# Nanobody variants against a DUF2794 domain-containing protein

## The starting design and how it sits

The starting design is a 124-residue nanobody (VHH) that lies across a helical stretch and the neighbouring strands of its target, a DUF2794 domain-containing protein. All structures and binding changes here come from a model's prediction and assessment of each variant's interface, not from measurement.

Target sequence: MNLTLVQTGVAQSSPTPLPVVPFDRMELTLILSVYGRKVGQGEWRDYAMDFLRERALFSIYARVSERPLYVVEKAPKLRNKQGQYSVINQQGRILKRGHDLRQVLRVLDPDLAVVE

Starting nanobody: QVQLVESGGGLVQAGGSLRLSCAASGRTSSLLQVGWFRRAPGKEREFVATIIWLADSAFYTDSVKGRFTISRDHAKNTVSLQMNSLRPEDTAVYYCAAIDFSSPGQRFSEPDYWGQGTRVTVSA

Here is the predicted structure of the unmutated complex.
Amino acid sequence: MNLTLVQTGVAQSSPTPLPVVPFDRMELTLILSVYGRKVGQGEWRDYAMDFLRERALFSIYARVSERPLYVVEKAPKLRNKQGQYSVINQQGRILKRGHDLRQVLRVLDPDLAVVE
Amino acid sequence: QVQLVESGGGLVQAGGSLRLSCAASGRTSSLLQVGWFRRAPGKEREFVATIIWLADSAFYTDSVKGRFTISRDHAKNTVSLQMNSLRPEDTAVYYCAAIDFSSPGQRFSEPDYWGQGTRVTVSA
Repeated sequence: MNLTLVQTGVAQSSPTPLPVVPFDRMELTLILSVYGRKVGQGEWRDYAMDFLRERALFSIYARVSERPLYVVEKAPKLRNKQGQYSVINQQGRILKRGHDLRQVLRVLDPDLAVVE
Repeated sequence: QVQLVESGGGLVQAGGSLRLSCAASGRTSSLLQVGWFRRAPGKEREFVATIIWLADSAFYTDSVKGRFTISRDHAKNTVSLQMNSLRPEDTAVYYCAAIDFSSPGQRFSEPDYWGQGTRVTVSA
């Protein structure tokens, strides 16, 4: 496994990986299924993933904006409070926070989890 | 790491069909999605279709929706793109591309793995 996160925004290429918060595979699968639907409709054009010391970010970009339109955040320190998952808009306001990523993502994609 | 090999390109008349195939080999268990991009002469590479590896979700750019169908053969680790009702503007080199869950910091426009490309030419 080659981790390259230190090359795109943080100049850290140590031999020992720093502890970071990742999205796991099932979390990424859910986020990417929402993203793929919107990108196919031409609404969203790019994304970036950042795994940081205390949180993981999935940033969603519109074509005409260099600031993220939305950010999906995982913050494990909040898992026993209002929930570790949130969606944040371009103004920095939390649109939804919760314990269940699928439910939080519905603020972006109301049809998620409706079809069996 | 993952290796992607495309096949099925060729020359076809407008209105015709082609089926592209992408064989994925190597450490495929970490793949999140596998899909297709294309580059037309003189243009930038653009997204065509993708399938989410662990879900039955397939997504398409608007210009191919209803004409192209992406599918996965789980037993063979292959992804296919059935291209129907082809138009001259579909002429491009088509690349299979994959995103790996283990490669943080990646962008959708910059997948982790690329095939060599297969040429599709649609004549009027």

Residues are numbered sequentially along each chain, without an antibody numbering scheme. On the helical side, the CDR1 backbone hydrogen-bonds to target Arg25, while binder Leu32 and Ile52 cover target Leu32. Binder Leu54 and Phe101 flank target Arg25, and binder Phe47, Phe59 and Asp62 meet the helix further along. On the strand side, CDR3 pairs backbone to backbone with target Met49, and binder Arg107, Phe108 and Ser109 gather around target Asp46.

Each design is made from, and compared with, the reference: the best design so far, initially this one.

## CDR2 at the helix and CDR3 at the strands

Design 1 carries p.Leu54Phe in CDR2, and the modelled interface improves. Both side chains rest against target Arg25, but a flat aromatic ring may suit arginine's long chain and charged head better. Elsewhere, binder Gln33 gains a hydrogen bond and packing with target Tyr47, while binder Phe101 leaves target Arg25. This design becomes the reference.

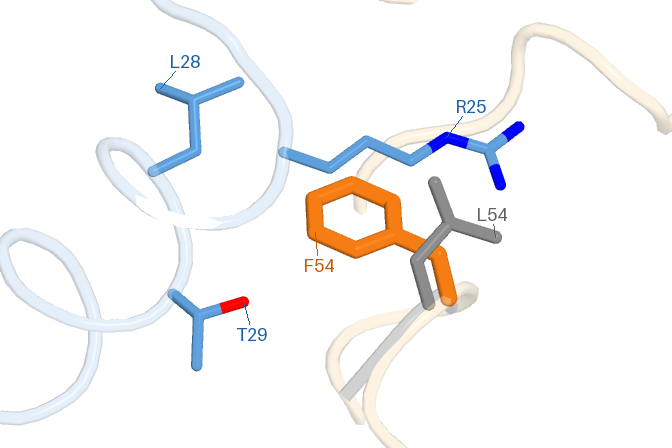
The p.Leu54Phe site by target Arg25, Leu28 and Thr29, with the old binder laid onto the new pose, the old side chain gray, the new one orange and target residues blue. These views use one predicted model apiece and draw its polar contacts as dashes; the text follows the consensus of the predictions, so the two can differ.

In design 2, p.Arg107Gly in CDR3 is predicted to diminish binding sharply. The arginine forms a salt bridge with target Asp46 and lies against target Ala48. Glycine can do neither and may also loosen the loop, and the nanobody can no longer be placed reliably.

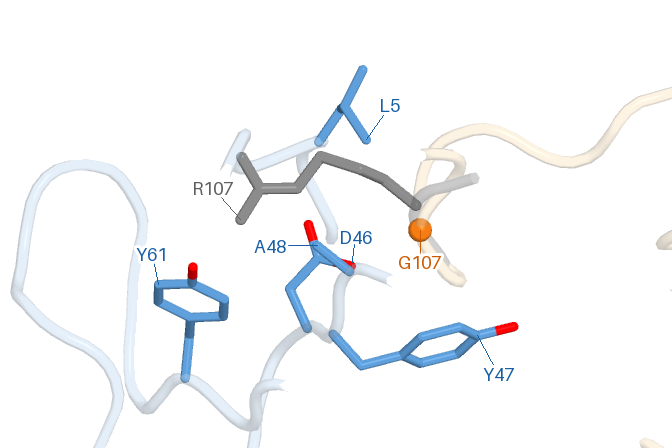
The p.Arg107Gly site with target Asp46, Tyr47, Ala48 and Tyr61.

With p.Ile99Asp in CDR3, design 3, the modelled interface deteriorates. Either residue only grazes target Tyr47, but binder Gln33 loses its packing on that ring, even as binder Phe101 returns to target Arg25. A negative charge may be poorly accommodated beside this largely nonpolar patch.

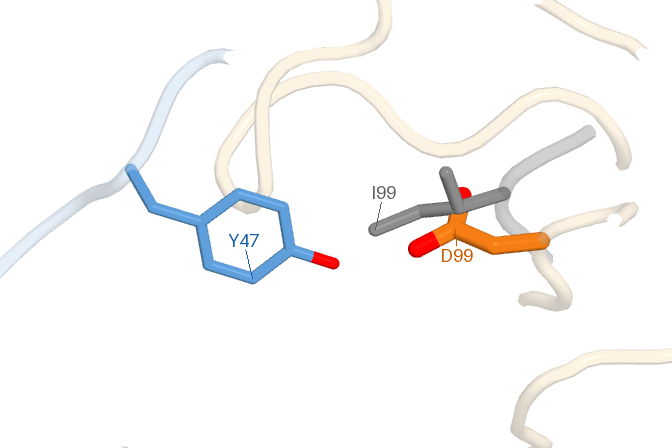
Mutation p.Ile99Asp beside target Tyr47.

Design 4 introduces p.Ser102Tyr, also in CDR3, and predicted binding stays about the same. Neither serine nor the much larger tyrosine keeps a lasting contact with the target, so the added ring appears to have no partner. The mutation is not kept.

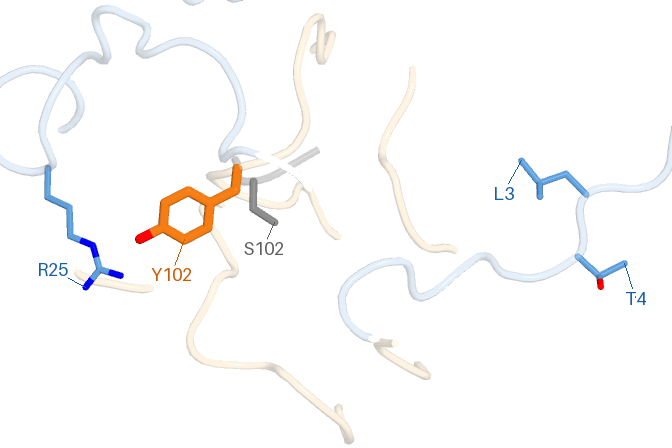
The p.Ser102Tyr site, shown with target Leu3, Thr4 and Arg25.

The modelled interface of design 5, p.Phe108Tyr in CDR3, deteriorates severely. In the reference, the phenylalanine nestles among target Tyr35, Val39, Asp46 and Tyr47, where helix meets strand, and its backbone hydrogen-bonds to the strand. The variant yields no trustworthy arrangement of the complex. Tyrosine adds only a hydroxyl, which suggests that the site lacks room or a polar partner at the ring's tip.

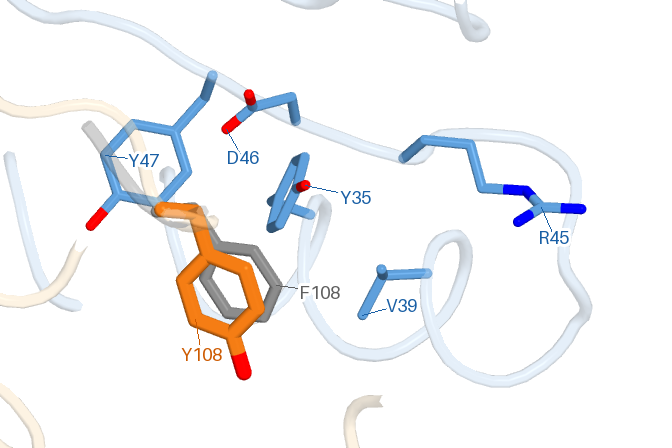
Mutation p.Phe108Tyr among target Tyr35, Val39, Asp46 and Tyr47.

Design 6, p.Arg107Tyr, is predicted to diminish binding. The tyrosine lies against target Asp46, Ala48 and Val64, but the salt bridge is gone, as is the backbone hydrogen bond between binder Gln106 and target Met49. Packing by a large neutral side chain seems to replace only part of what arginine supplies.

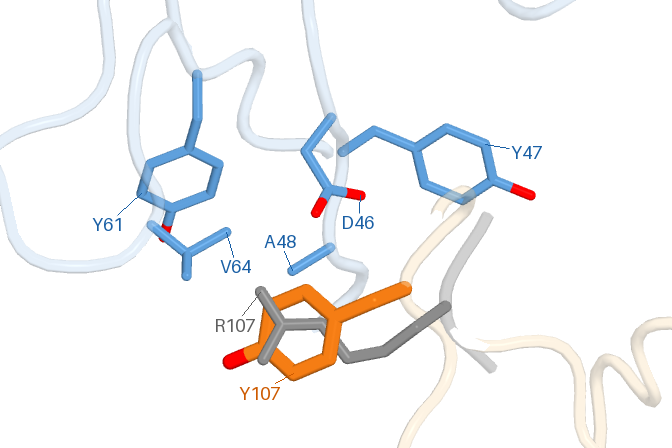
The p.Arg107Tyr site with target Asp46, Ala48, Tyr61 and Val64.

Design 7 makes p.Phe54Tyr in CDR2, and the modelled interface deteriorates. The ring still meets target Arg25, while binder Gln33 stops packing against target Tyr47. The local contacts do not explain why the added hydroxyl is unfavorable.

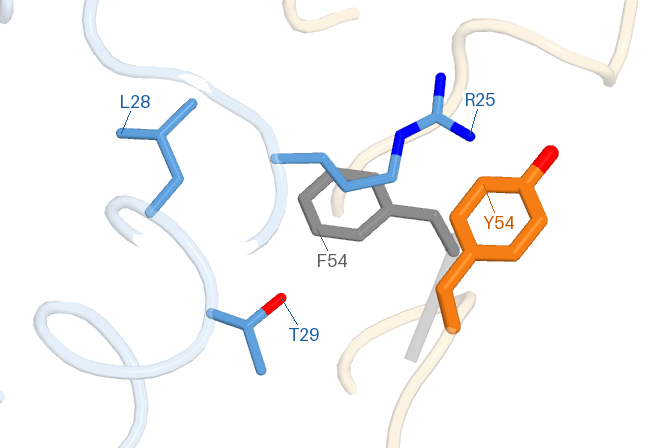
Mutation p.Phe54Tyr near target Arg25, Leu28 and Thr29.

In design 8, p.Ser109His in CDR3 is predicted to diminish binding. Serine hydrogen-bonds to target Asp46 through both its backbone and its side chain. Histidine keeps the backbone bond but turns its ring to target Arg45, packing there and bonding to that residue's backbone. These new contacts apparently do not repay the loss of a small hydroxyl donor next to the carboxylate.

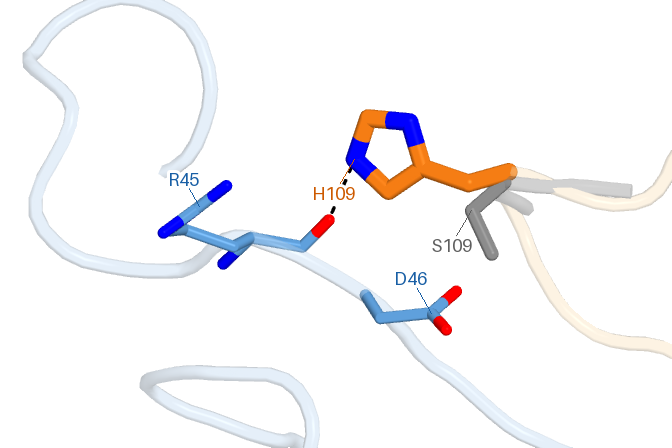
The p.Ser109His site beside target Arg45 and Asp46.

With p.Phe59Ile in CDR2, design 9, the modelled interface deteriorates markedly. The reference's phenylalanine spans target Tyr35, Gly36 and Val39, whereas isoleucine no longer reaches the tyrosine. Glycine leaves a shallow, open spot on a helix, and a broad ring probably covers it better than a short branched chain.

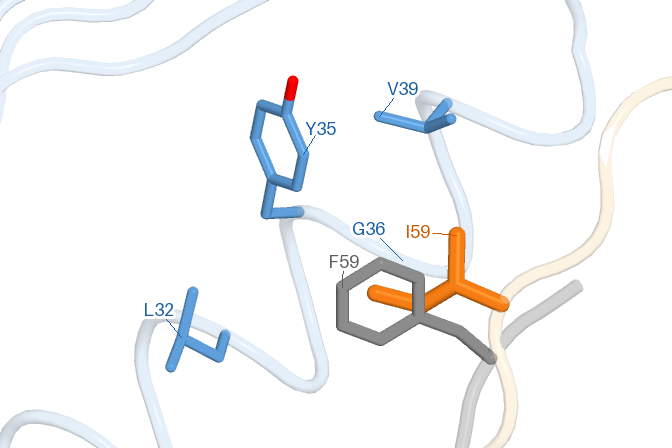
Mutation p.Phe59Ile against target Leu32, Tyr35, Gly36 and Val39.

Design 10, p.Asp56Gly in CDR2, leaves the modelled interface essentially unchanged. The position has no consistent contact with the target before or after, so its charge seems to matter little here. The reference keeps its aspartate.

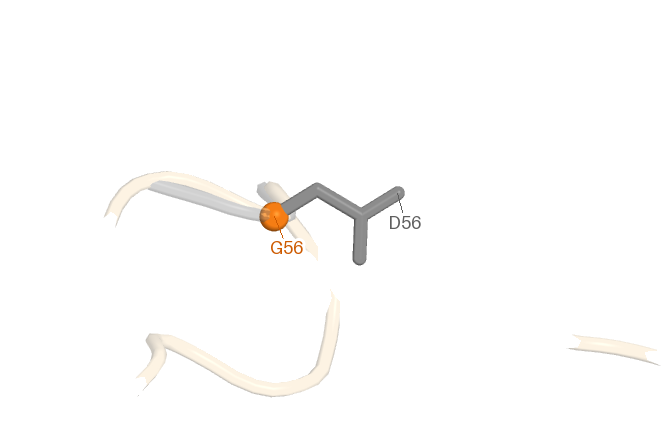
The p.Asp56Gly site, with no target residue near enough to draw.

Design 11 carries p.Phe108Ile, which is predicted to diminish binding greatly. No dependable pose emerges, so the new contacts cannot be described. Isoleucine is hydrophobic too, but presumably lacks the reach and flat shape with which phenylalanine fits between target Tyr35, Val39 and Tyr47.

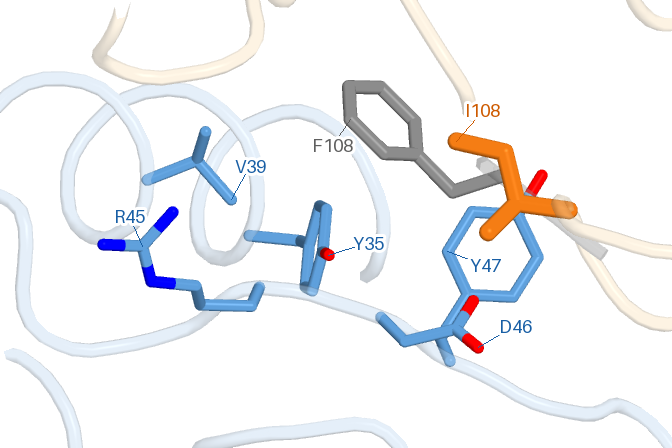
Mutation p.Phe108Ile with target Tyr35, Val39, Asp46 and Tyr47.

In design 12, p.Arg107Asn, the modelled interface deteriorates steeply. Asparagine merely brushes target Asp46, Tyr47 and Ala48, and binder Gln33 loses its packing on target Tyr47. Taken with glycine and tyrosine, this suggests that the position needs both reach and positive charge: the bulky neutral replacement costs less than either small one.

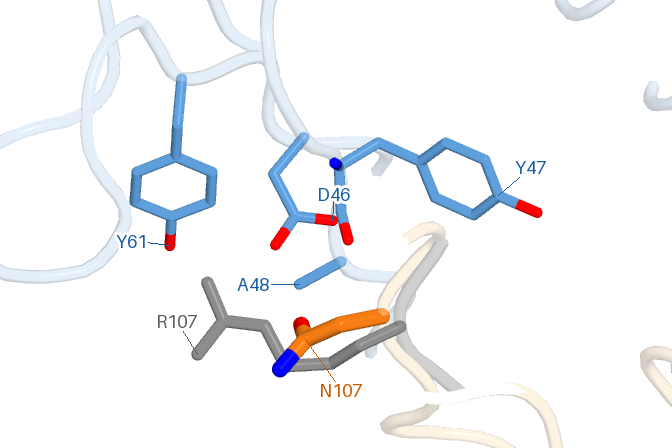
The p.Arg107Asn site by target Asp46, Tyr47, Ala48 and Tyr61.

## Target Tyr47 and the surrounding binder loops

Design 13 introduces p.Gln33Leu in CDR1 and is predicted to boost binding strongly. Glutamine both hydrogen-bonds to target Tyr47 and packs against it, while leucine keeps only the packing. Binder Asp62, in the framework, also gains contact with target Gly42. A nonpolar neighbour for the aromatic ring appears to be worth more than the hydrogen bond, perhaps because an amide must shed water to sit there. This design, carrying p.Gln33Leu + p.Leu54Phe, becomes the reference.

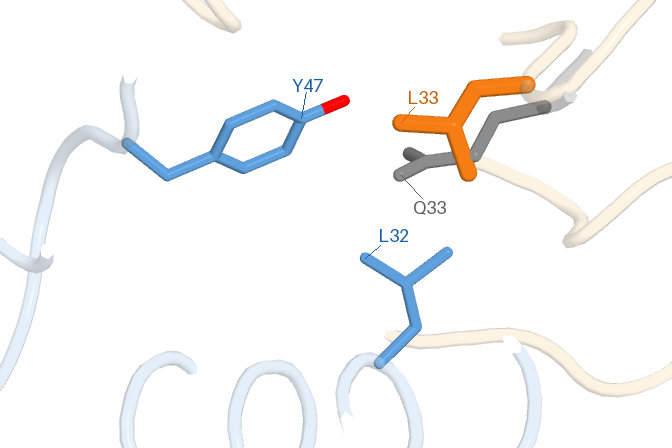
Mutation p.Gln33Leu next to target Leu32 and Tyr47.

Design 14 restores the starting CDR2 residue with p.Phe54Leu, and the modelled interface deteriorates. Leucine still touches target Arg25, but binder Leu33 shifts from target Tyr47 to target Leu32. Binder Asp62 and Phe108 lose their packing on target Gly42 and Asp46, respectively. New contacts from binder Ile52 to target Thr29 and from binder Lys65 to the backbone of target Gly40 do not appear to compensate. The ring may therefore influence how the whole nanobody sits.

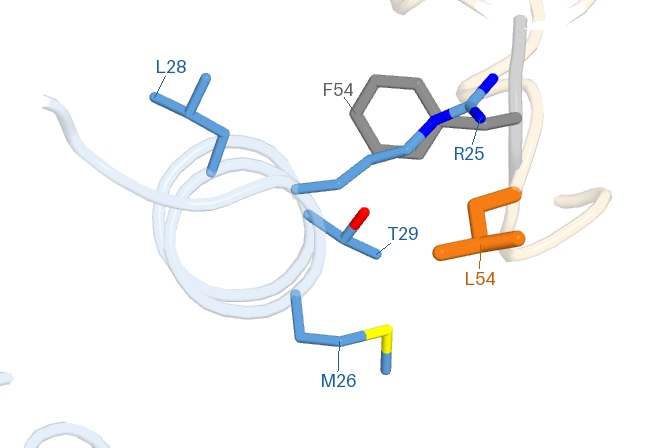
The p.Phe54Leu site with target Arg25, Met26, Leu28 and Thr29.

Design 15 repeats p.Phe108Ile, now alongside binder Leu33, and is again predicted to diminish binding greatly. This time the contacts can be read: isoleucine stays against target Asp46 and Tyr47, but loses target Tyr35 and the backbone pairing with Tyr47, bonding through its backbone to Asp46 instead. Binder Asp62 also leaves target Gly42. This supports the idea that phenylalanine bridges strand and helix.

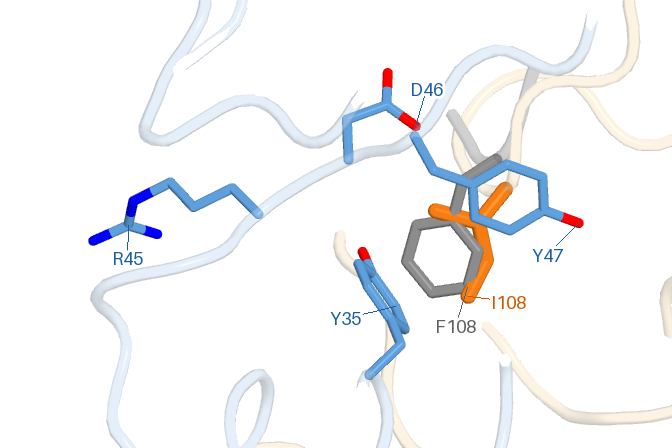
Mutation p.Phe108Ile among target Tyr35, Arg45, Asp46 and Tyr47.

For design 16, p.Ser109Asp, the modelled interface deteriorates. The backbone bond to target Asp46 survives, but the serine's hydroxyl bond gives way to a carboxylate close to the target's own, a likely source of repulsion. In the framework, binder Asp62 trades its contact with target Gly42 for a backbone bond to target Gly40, and binder Lys65 stops packing on the latter.

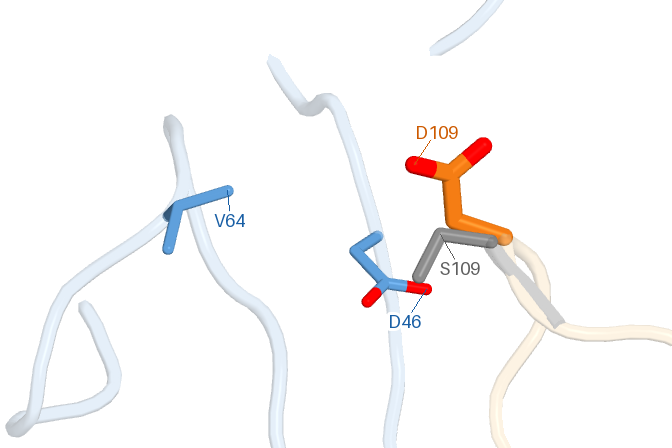
The p.Ser109Asp site near target Asp46 and Val64.

Design 17 applies p.Asp56Gly to the current reference, with no appreciable change in predicted binding. As before, neither residue engages the target in a stable way, and the mutation is not carried forward.

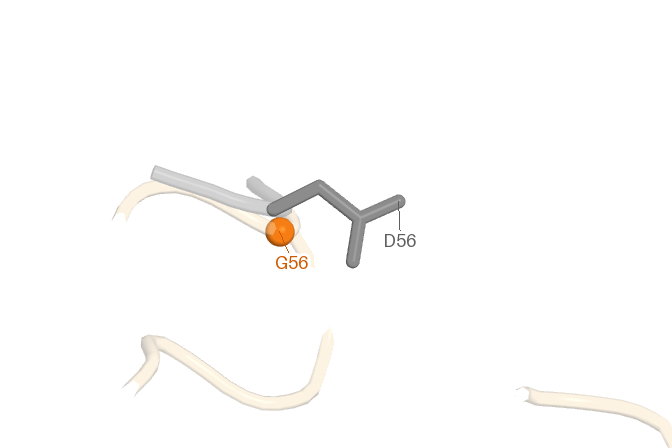
Mutation p.Asp56Gly, with no target residue within drawing distance.

With p.Leu33Ile, design 18, the modelled interface deteriorates sharply. Leucine rests against target Tyr47, whereas its isomer only skims that ring and target Leu32. Binder Asp62 and Phe108 also lose their respective packing on target Gly42 and Asp46. Shape seems to matter alongside hydrophobicity, since isoleucine branches nearer the backbone and puts less bulk at its far end.

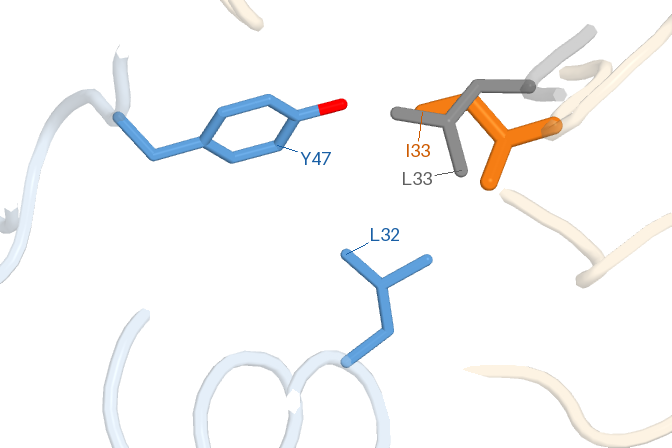
The p.Leu33Ile site beside target Leu32 and Tyr47.

## CDR3 near target Leu28

Design 19, p.Phe101Leu in CDR3, is predicted to boost binding. The phenylalanine contacts target Leu28 on the helix, and leucine keeps that contact while adding target Phe51 on the strand side. Binder Phe54 now reaches target Leu28 as well. The smaller side chain may settle more easily between these nonpolar residues. This design becomes the reference.

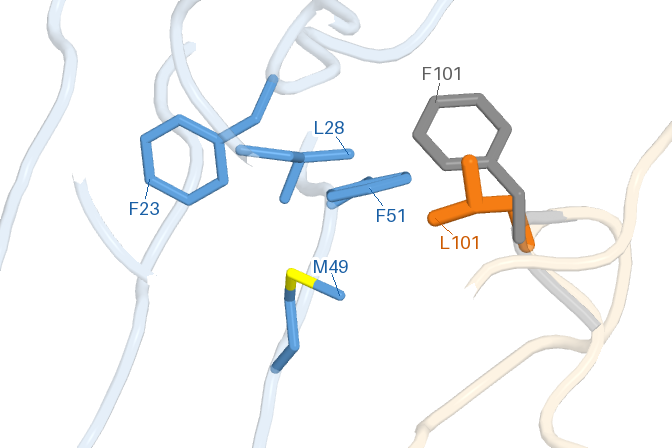
Mutation p.Phe101Leu among target Phe23, Leu28, Met49 and Phe51.

## The whole interface

The best design of the series is design 19, which carries p.Gln33Leu + p.Leu54Phe + p.Phe101Leu. Its modelled interface improves greatly on the starting one and is predicted with confidence.

Final nanobody: QVQLVESGGGLVQAGGSLRLSCAASGRTSSLLLVGWFRRAPGKEREFVATIIWFADSAFYTDSVKGRFTISRDHAKNTVSLQMNSLRPEDTAVYYCAAIDLSSPGQRFSEPDYWGQGTRVTVSA

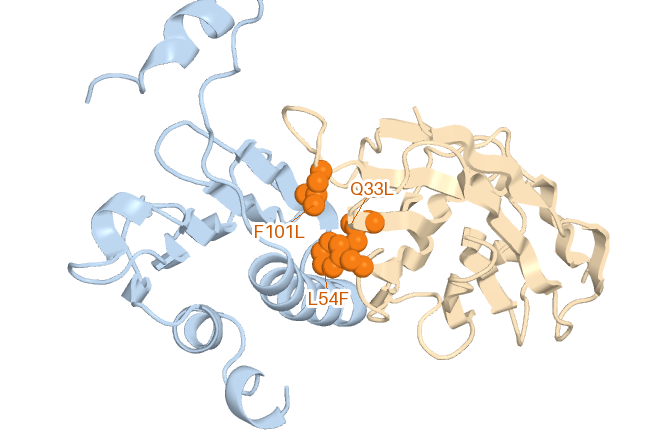
The whole final complex, with the target pale blue, the binder pale orange and the side chains of p.Gln33Leu + p.Leu54Phe + p.Phe101Leu as orange spheres.

Along the target's strands, the predictions favor a CDR3 that pairs its backbone with target Tyr47 and Met49 and complements target Asp46. That means a long, positive arginine at binder position 107 and a small hydrogen-bond donor, serine, at 109. Between them, phenylalanine at 108 reaches across to target Tyr35, and neither tyrosine nor isoleucine substitutes for it.

Elsewhere, they favor nonpolar side chains of particular shapes. Phenylalanine suits binder position 59, over target Gly36, and position 54, against target Arg25 and Leu28. Leucine suits binder position 33, against target Tyr47, and position 101, between target Leu28 and Phe51. Binder Leu32, Phe47 and Ile52 also cover the helix, though no variant tests them.

The predictions argue against adding a ring hydroxyl at binder position 54 or 108, placing isoleucine at 33, 59 or 108, introducing aspartate at 99 or 109, or removing the charge at 107. The mutations tried at binder positions 56 and 102, which stay out of steady contact, make little difference. The predicted gains all come from refining side chains that already touch the target.